The target was a DUF3293 domain-containing protein.

Target sequence: MFDVDQNEAAFTFDLDEEDELVTYGVGPCIAIAVVNQTQAWAGLCHYDNVHHRTPDLRGFLSAARQACEPGDAVEVWFGGGDNTDPETADEVNRAREAAQAAVQAYFPLTQQPLWLDAGGAYTVIVSATSADIAFELAPDDWSTGQ

Starting minibinder sequence: NNPRSYANREKIKEFDEELYQRVKRDYEIAKILEEAAKDSDDFPENVKRLAEQLKKMLEYLEKLKAAQ

This is the structural model for those sequences.
């Protein structure tokens, strides 16, 4: 798996040695995952839209959209945006809205966004080979019992 | 472990047209992504690495084709 750090984006192909992308700790941040099943590639973006400009998110989406052909089987999922901290909730809510608008500008919205209304964080895994996208709630460490 | 992965190119001894066309397509996609990355500071070097590995694979396959 290739690790996508906060404020990074990456792509991979099913012929790459690391044909999966993973990002951890998507709490208030937003992750966007794209798979193109027809062409067998995947993209993953982990952005802190609270502290970063929206154009970087659109750069990832524009690149992914330009790589697609009409009729390709494309799946897009996005989520995170834990807004349960009142000190940052307004900024996170604006980031959620900006991310949804950005995704919609490049891809049809076929799934509900995976917003963390109850808090927590996702681990996000995408596979170019299987064309799978997984947003999994990060397990609590075994000392916290969540 | 994909035997057709870019890391295994030197294990490929005979030209395979299907693989060649697939690598050509992947290279063109990687070039599109690399060009889009020029307008962003947030893209990691992985797209540049992918394009370089695909170019090497493509050149290797072209040499196999020419040797037929």
């Amino acid at each position: 798996m290739f690790d996508v750090d906060q404020n990074e984006a990456a792509f991979t192909f099913d012929l790459d040695e690391e044909d999966e992308l993973v990002t951890y700790g998507v709490g208030p941040c937003i992750a966007i995952a794209v798979v193109n099943q027809t062409q067998a590639w995947a993209g993953l973006c982990h952005y802190d839209n609270v502290h970063h400009r929206t154009p970087d998110l659109r750069g990832f989406l524009s690149a992914a959209r330009q790589a697609c052909e009409p009729g390709d089987a494309v799946e897009v999922w996005f989520g995170g945006g834990d807004n349960t901290d009142p000190e940052t909730a307004d900024e996170v809510n604006r980031a959620r809205e900006a991310a949804q608008a950005a995704v919609q500008a490049y891809f049809p919205l076929t799934q509900q966004p995976l917003w963390l209304d109850a808090g927590g964080a996702y681990t996000v895994i995408v596979s170019a080979t299987s064309a799978d996208i997984a947003f999994e709630l990060a397990p609590d460490d075994w000392s916290t019992g969540q | 472990n994909n035997p057709r992965s870019y890391a295994n190119r030197e294990k490929i001894k005979e030209f395979d047209e299907e693989l060649y066309q697939r690598v050509k397509r992947d290279y063109e996609i990687a070039k599109i992504l690399e060009e889009a990355a020029k307008d962003s500071d947030d893209f990691p070097e992985n797209v540049k690495r992918l394009a370089e590995q695909l170019k090497k694979m493509l050149e290797y396959l072209e040499k196999l084709k020419a040797a037929q």

None of these binders was made or assayed, and all structures and outcomes are predictions.

The first mutant carried R22K, in the binder's first helix, where Arg22 formed a salt bridge with target Asp14. The modelled interface improved, and the mutation was carried forward. Lys22 preserved the bridge and also lay against target Leu15, suggesting that its methylene chain added nonpolar contact without sacrificing the charge pair.

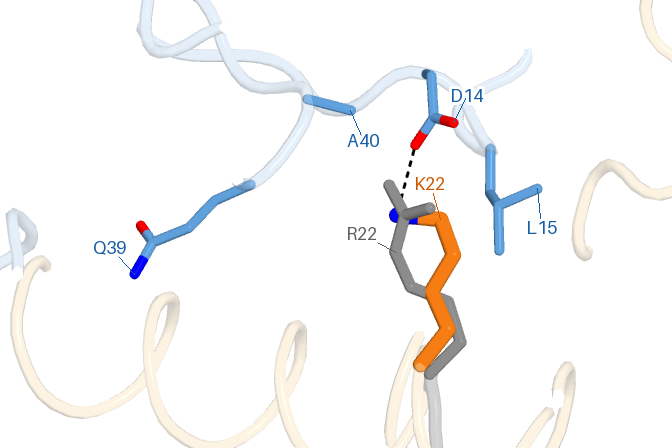
R22K near target Asp14 and Leu15, with the old side chain in gray, the new one in orange and target residues in blue. The close-ups each come from a single predicted structure, whose polar contacts are dashed; some don't hold up in repeat predictions, and the text doesn't count them.

In R4Q/I32A/N46T, the binder residues replaced were Arg4, which grazed target Leu15, Ile32, which rested on Gln66, and Asn46, which touched Ala10 and hydrogen-bonded to the Phe11 backbone. Relative to the best design so far, the modelled interface deteriorated sharply. Gln4 and Ala32 made only marginal contacts, while Thr46 met target Phe2 and lacked the hydrogen bond. Losing that bond may have contributed, although the mutations could not be separated.

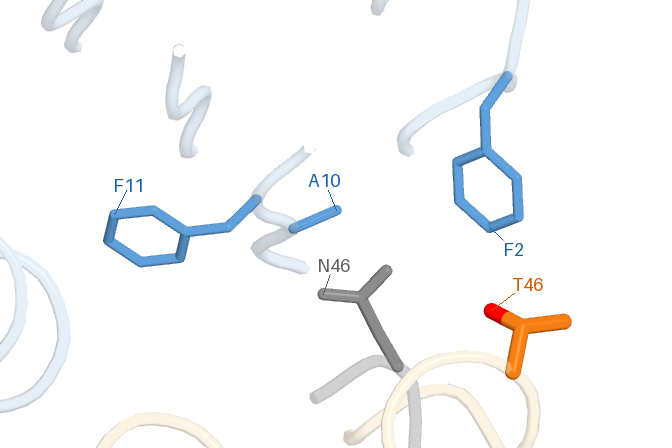
N46T with target Phe2, Ala10 and Phe11.

I32T changed only the first-helix isoleucine that rested on target Gln66. The modelled interface was essentially unchanged, and isoleucine was retained. Thr32 made the same contact, so this position appeared to tolerate a smaller, more polar side chain.

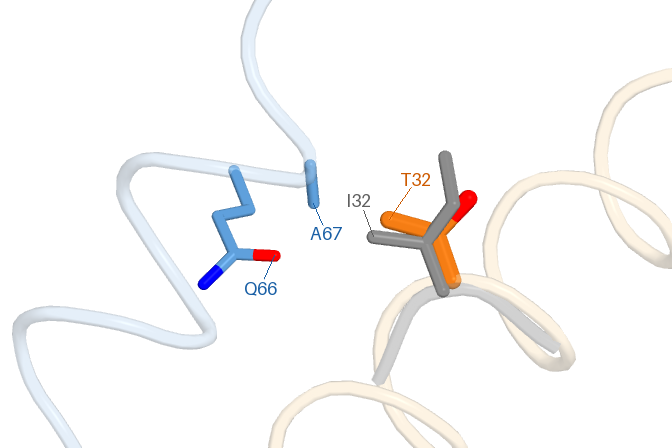
I32T beside target Gln66 and Ala67.

F43S altered the loop between the binder's helices, where Phe43 lay among target Ala9, Phe11, Gly59, Phe60 and Ala63. The modelled interface deteriorated. Ser43 found no stable partner, and binder Leu50 and Leu54 lost contact with target Phe11 and Phe13, respectively. Serine was probably too small and polar for this hydrophobic patch between strand and helix.

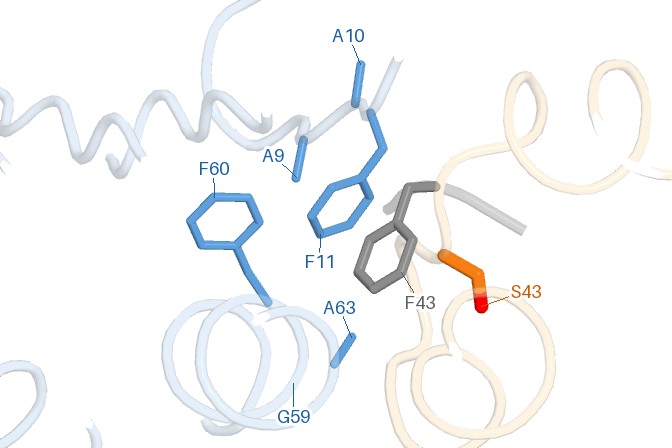
F43S among target Ala9, Phe11, Phe60 and Ala63.

The neighbouring binder residue, Asp42, hydrogen-bonded to the backbone of target Asp56 and was mutated in D42G. This left the modelled interface about the same and was not adopted. Gly42 merely brushed target Glu8, Ala9, Thr54 and Pro55, implying that the aspartate had offered little net benefit, perhaps because its bond brought two acidic residues together.

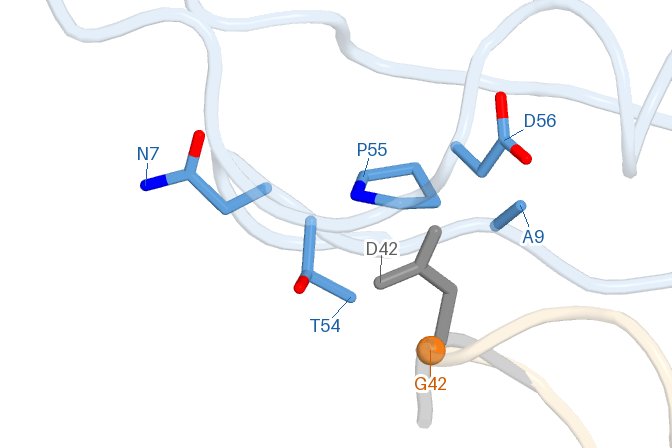
D42G near target Ala9, Thr54, Pro55 and Asp56.

Y6F/K22R/N46H involved binder Tyr6, which contacted target Leu15 and Asp16 and shared a backbone hydrogen bond with Leu15. It also changed Lys22, paired with target Asp14, and Asn46, bonded to target Phe11. The modelled interface deteriorated severely, and the binder could not be placed with confidence, leaving no new contacts to interpret. Arg22 had been compatible with binding in the starting model, so that reversion alone seemed an insufficient explanation.

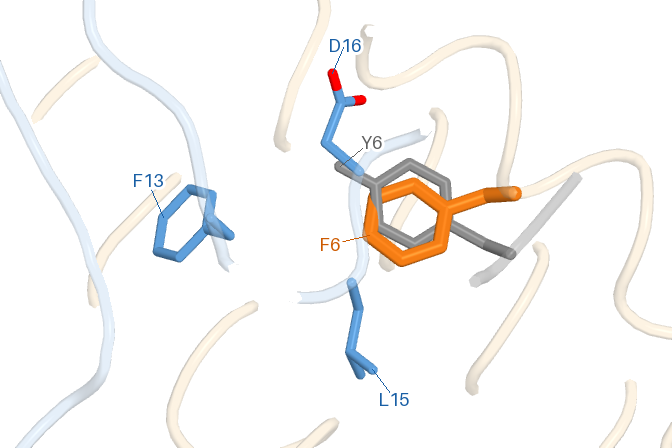
Y6F, superimposed on the earlier design's pose, with target Phe13, Leu15 and Asp16.

R4F/Y6N/F43L replaced binder Arg4 and Tyr6, both beside target Leu15, together with Phe43 in the hydrophobic patch. A large deterioration of the modelled interface followed. Phe4 settled against Leu15, but Asn6 held no lasting contact, and Leu43 reached target Ala9, Phe11 and Phe60 while missing Gly59 and Ala63. Removing either of the original aromatic rings could have been costly.

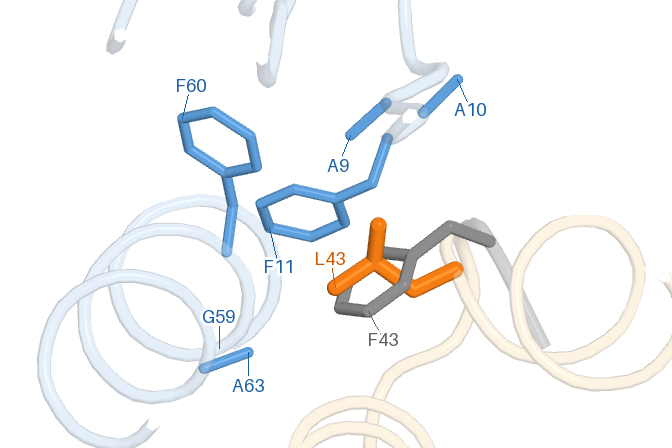
F43L with target Ala9, Phe11, Gly59, Phe60 and Ala63.

Y6F/I29M/F43N again changed the binder's Tyr6 at target Leu15 and its Phe43 in the patch, along with Ile29, which touched target Phe13, Gln39 and Trp41. The modelled interface deteriorated greatly, and no reliable binding arrangement emerged. A polar residue at position 43 was a plausible cause, given F43S, but there were no contacts to confirm it.

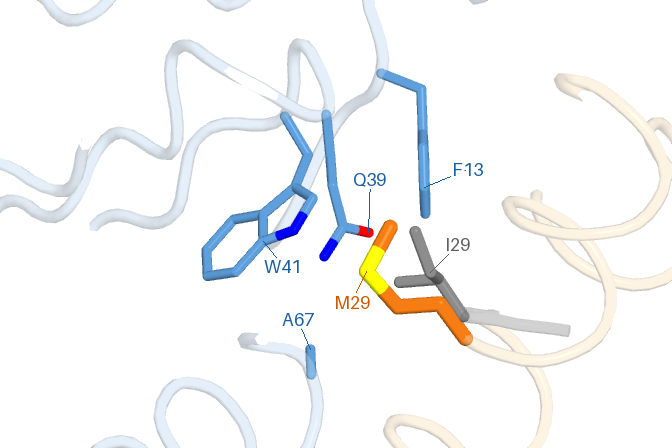
I29M near target Phe13, Gln39 and Trp41.

D42L placed a hydrophobic residue where the binder's aspartate had bonded to the backbone of target Asp56. The modelled interface improved, making R22K/D42L the best design so far. Leu42 lay against target Asn7, Glu8, Ala9 and Asp56 and formed a backbone hydrogen bond with Ala9. Since removing the charge with glycine had made little difference, the gain probably came from the added packing and backbone pairing along the target strand.

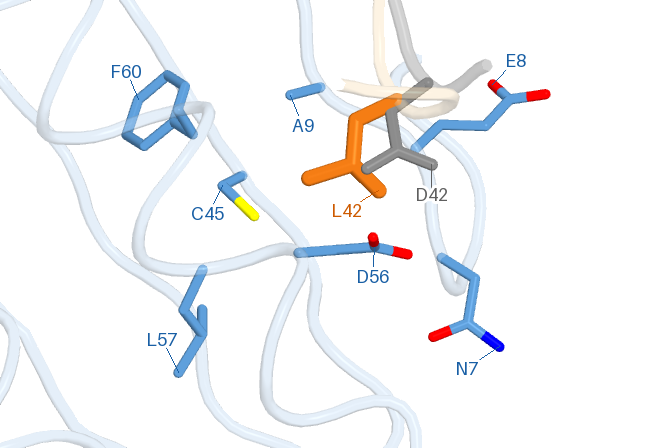
D42L beside target Asn7, Glu8, Ala9 and Asp56.

In R25K/Q53K/L54I, neither Arg25 nor Gln53 of the binder had a persistent partner beforehand, whereas Leu54 touched target Phe13. The modelled interface improved, and all three mutations were kept. Lys25 formed a salt bridge with target Glu69, Lys53 bridged to Asp16 and Glu17, and Ile54 stayed on Phe13, although binder Arg49 lost its bridge to Asp16. Better pairing with the acidic surface was the likely reason, but no mutation could be credited individually.

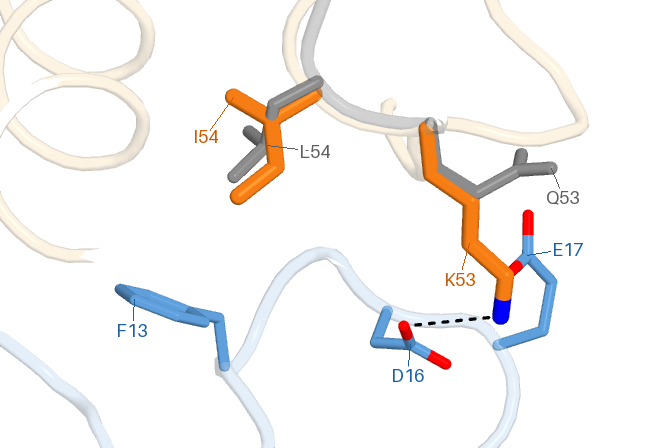
Q53K/L54I with target Phe13, Asp16 and Glu17.

Y6E replaced the binder tyrosine that now touched target Phe13, Leu15 and Asp16 and still bonded to the Leu15 backbone. Here the modelled interface deteriorated. Glu6 maintained none of these contacts, presumably because it lacked the ring and brought negative charge toward an acidic target loop.

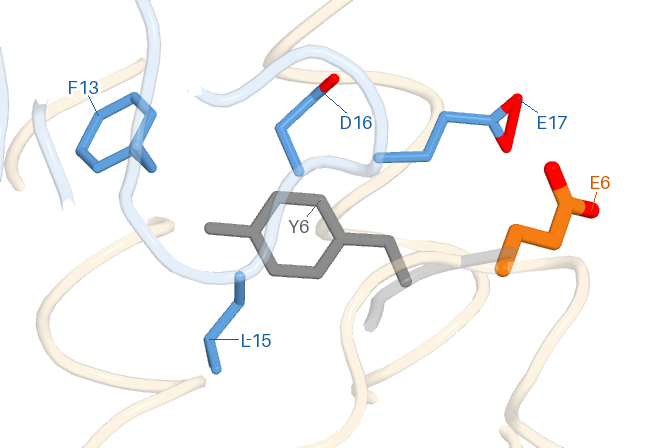
Y6E near target Phe13, Leu15, Asp16 and Glu17.

D26M removed a first-helix aspartate that touched target Phe13 and sat near the similarly charged Asp14. The modelled interface deteriorated markedly. Met26 contacted target Phe13 and Leu15, but binder Tyr6 lost Phe13, and binder Phe43 lost Gly59 and Ala63. The longer side chain may have displaced Tyr6 and shifted the binder, outweighing any relief of charge repulsion.

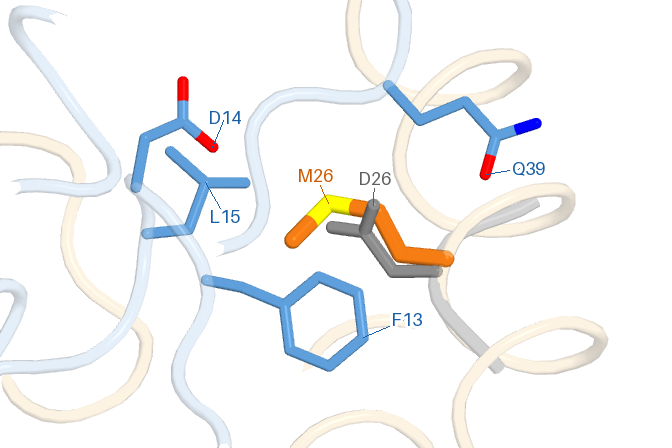
D26M with target Phe13, Asp14 and Leu15.

L19F enlarged a first-helix residue that only skimmed target Leu15. No appreciable change in the modelled interface resulted, and leucine stayed. Phe19 made fuller contact with Leu15, but extra packing there apparently added little.

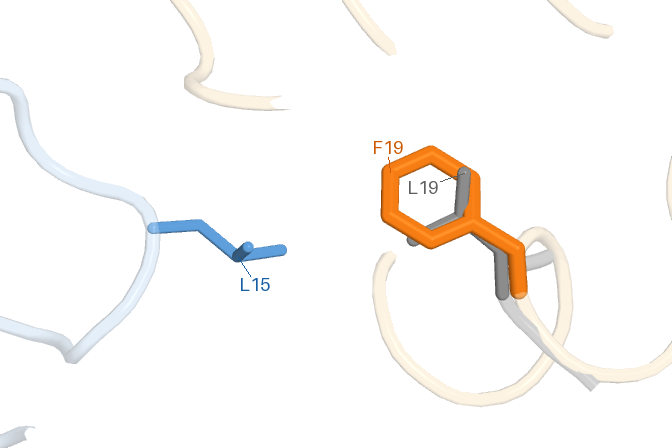
L19F beside target Leu15.

L19V/K22E/I29Y altered the binder's first helix at Leu19, near target Leu15, at Lys22, bridged to Asp14, and at Ile29, against Phe13, Gln39 and Trp41. The modelled interface deteriorated substantially. Val19 had no regular contact, and Glu22 faced Asp14 with a like charge. Tyr29 hydrogen-bonded to target Gln39 and Glu69 but left Trp41, while binder Lys25 lost its bridge to Glu69. Disrupted charge pairing was a likely contributor.

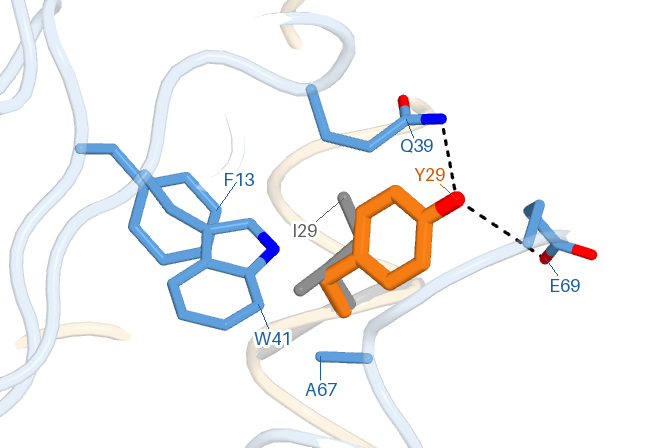
I29Y among target Phe13, Gln39, Trp41 and Glu69.

R4V/A7V/L42Y changed binder Arg4, at the fringe of target Leu15, Ala7, against Glu17, and Leu42, along the strand bearing Ala9. The result was a deterioration of the modelled interface. Both valines kept their predecessors' contacts, whereas Tyr42 retained only target Asn7 and Asp56 and lost the backbone bond. This suggested, without isolating the effect, that the ring fitted poorly against the strand.

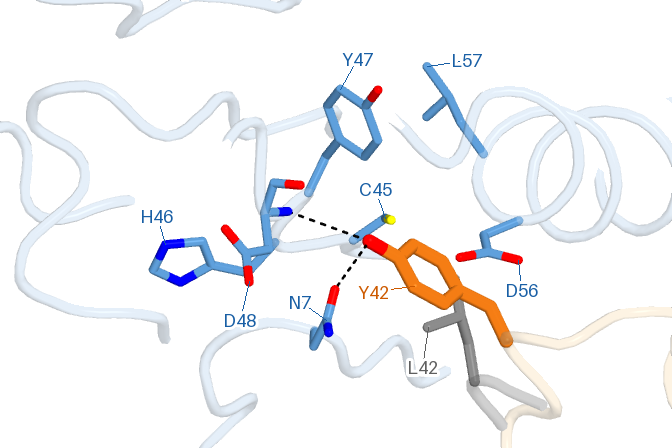
L42Y near target Asn7, Tyr47 and Asp56.

R4H/Y6E/L33Y combined mutations of binder Arg4 and Tyr6, beside target Leu15, with one of Leu33, which contacted target Phe11, Ala63 and Ala67. The modelled interface deteriorated steeply. Glu6 again disengaged, His4 took over the backbone bond to Leu15, Tyr33 additionally reached target Phe13 and Trp41, and binder Lys53 lost its bridge to Glu17. The decline exceeded that of Y6E alone, so the other mutations probably added a cost, possibly through crowding at position 33.

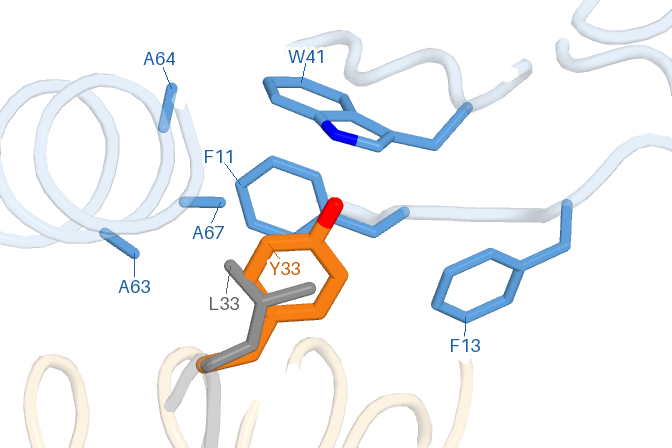
L33Y with target Phe11, Phe13, Trp41, Ala63 and Ala67.

I29Q/L42V/K53N replaced binder Ile29, on target Phe13, Gln39 and Trp41, Leu42, spanning Asn7 to Ala9 and Asp56, and Lys53, paired with Asp16 and Glu17. With this combination the modelled interface deteriorated. Gln29 hydrogen-bonded to target Gln39 and the Ala67 backbone but lost Trp41, Val42 kept the backbone bond but no longer reached Asn7 or Asp56, and Asn53 had no stable partner. Reduced packing and the missing salt bridges could each have mattered.

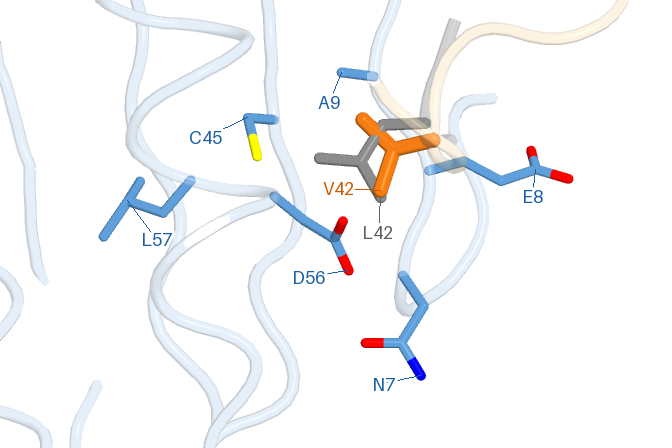
L42V beside target Asn7, Glu8, Ala9 and Asp56.

N46W replaced the second-helix asparagine that touched target Ala10 and bonded to the Phe11 backbone. The modelled interface deteriorated. Trp46 contacted target Phe2 and Ala10 but, like Thr46 earlier, lacked the hydrogen bond, and binder Phe43 withdrew from Gly59 and Ala63. A compact amide seemed better suited to this strand than a bulky ring.

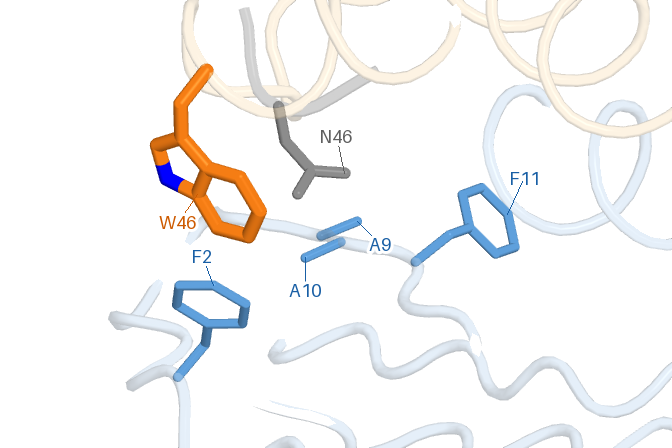
N46W with target Phe2, Ala10 and Phe11.

The best design overall was R22K/R25K/D42L/Q53K/L54I, whose modelled interface was confidently predicted and greatly improved over the start.

Final sequence: NNPRSYANREKIKEFDEELYQKVKKDYEIAKILEEAAKDSDLFPENVKRLAEKIKKMLEYLEKLKAAQ

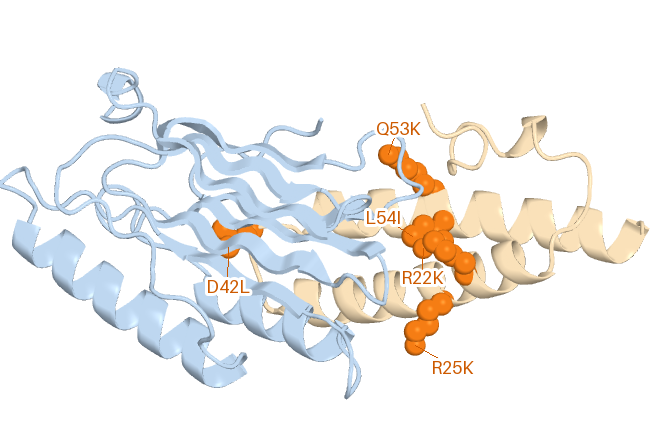
The final complex, with the target in pale blue, the binder in pale orange and side chains that differ from the start as orange spheres.

Taken together, the predictions favored a binder that covered target Phe11, Phe13 and the adjacent helix with hydrophobic side chains: an aromatic Phe43 and, on less direct evidence, aliphatic residues at 29, 33, 50 and 54. Around these, they favored binder Tyr6, Leu42 and Asn46, each combining packing with a hydrogen bond to the target backbone. Lysines at binder positions 22, 25 and 53 matched target Asp14, Glu69 and the Asp16 and Glu17 pair, although the latter two lysines were introduced only as part of a group. Positions 19 and 32 tolerated the single mutations tried. The predictions argued against serine at 43, glutamate at 6, tryptophan at 46 and methionine in place of Asp26, and more tentatively against an acid at 22 or tyrosine at 29, 33 or 42.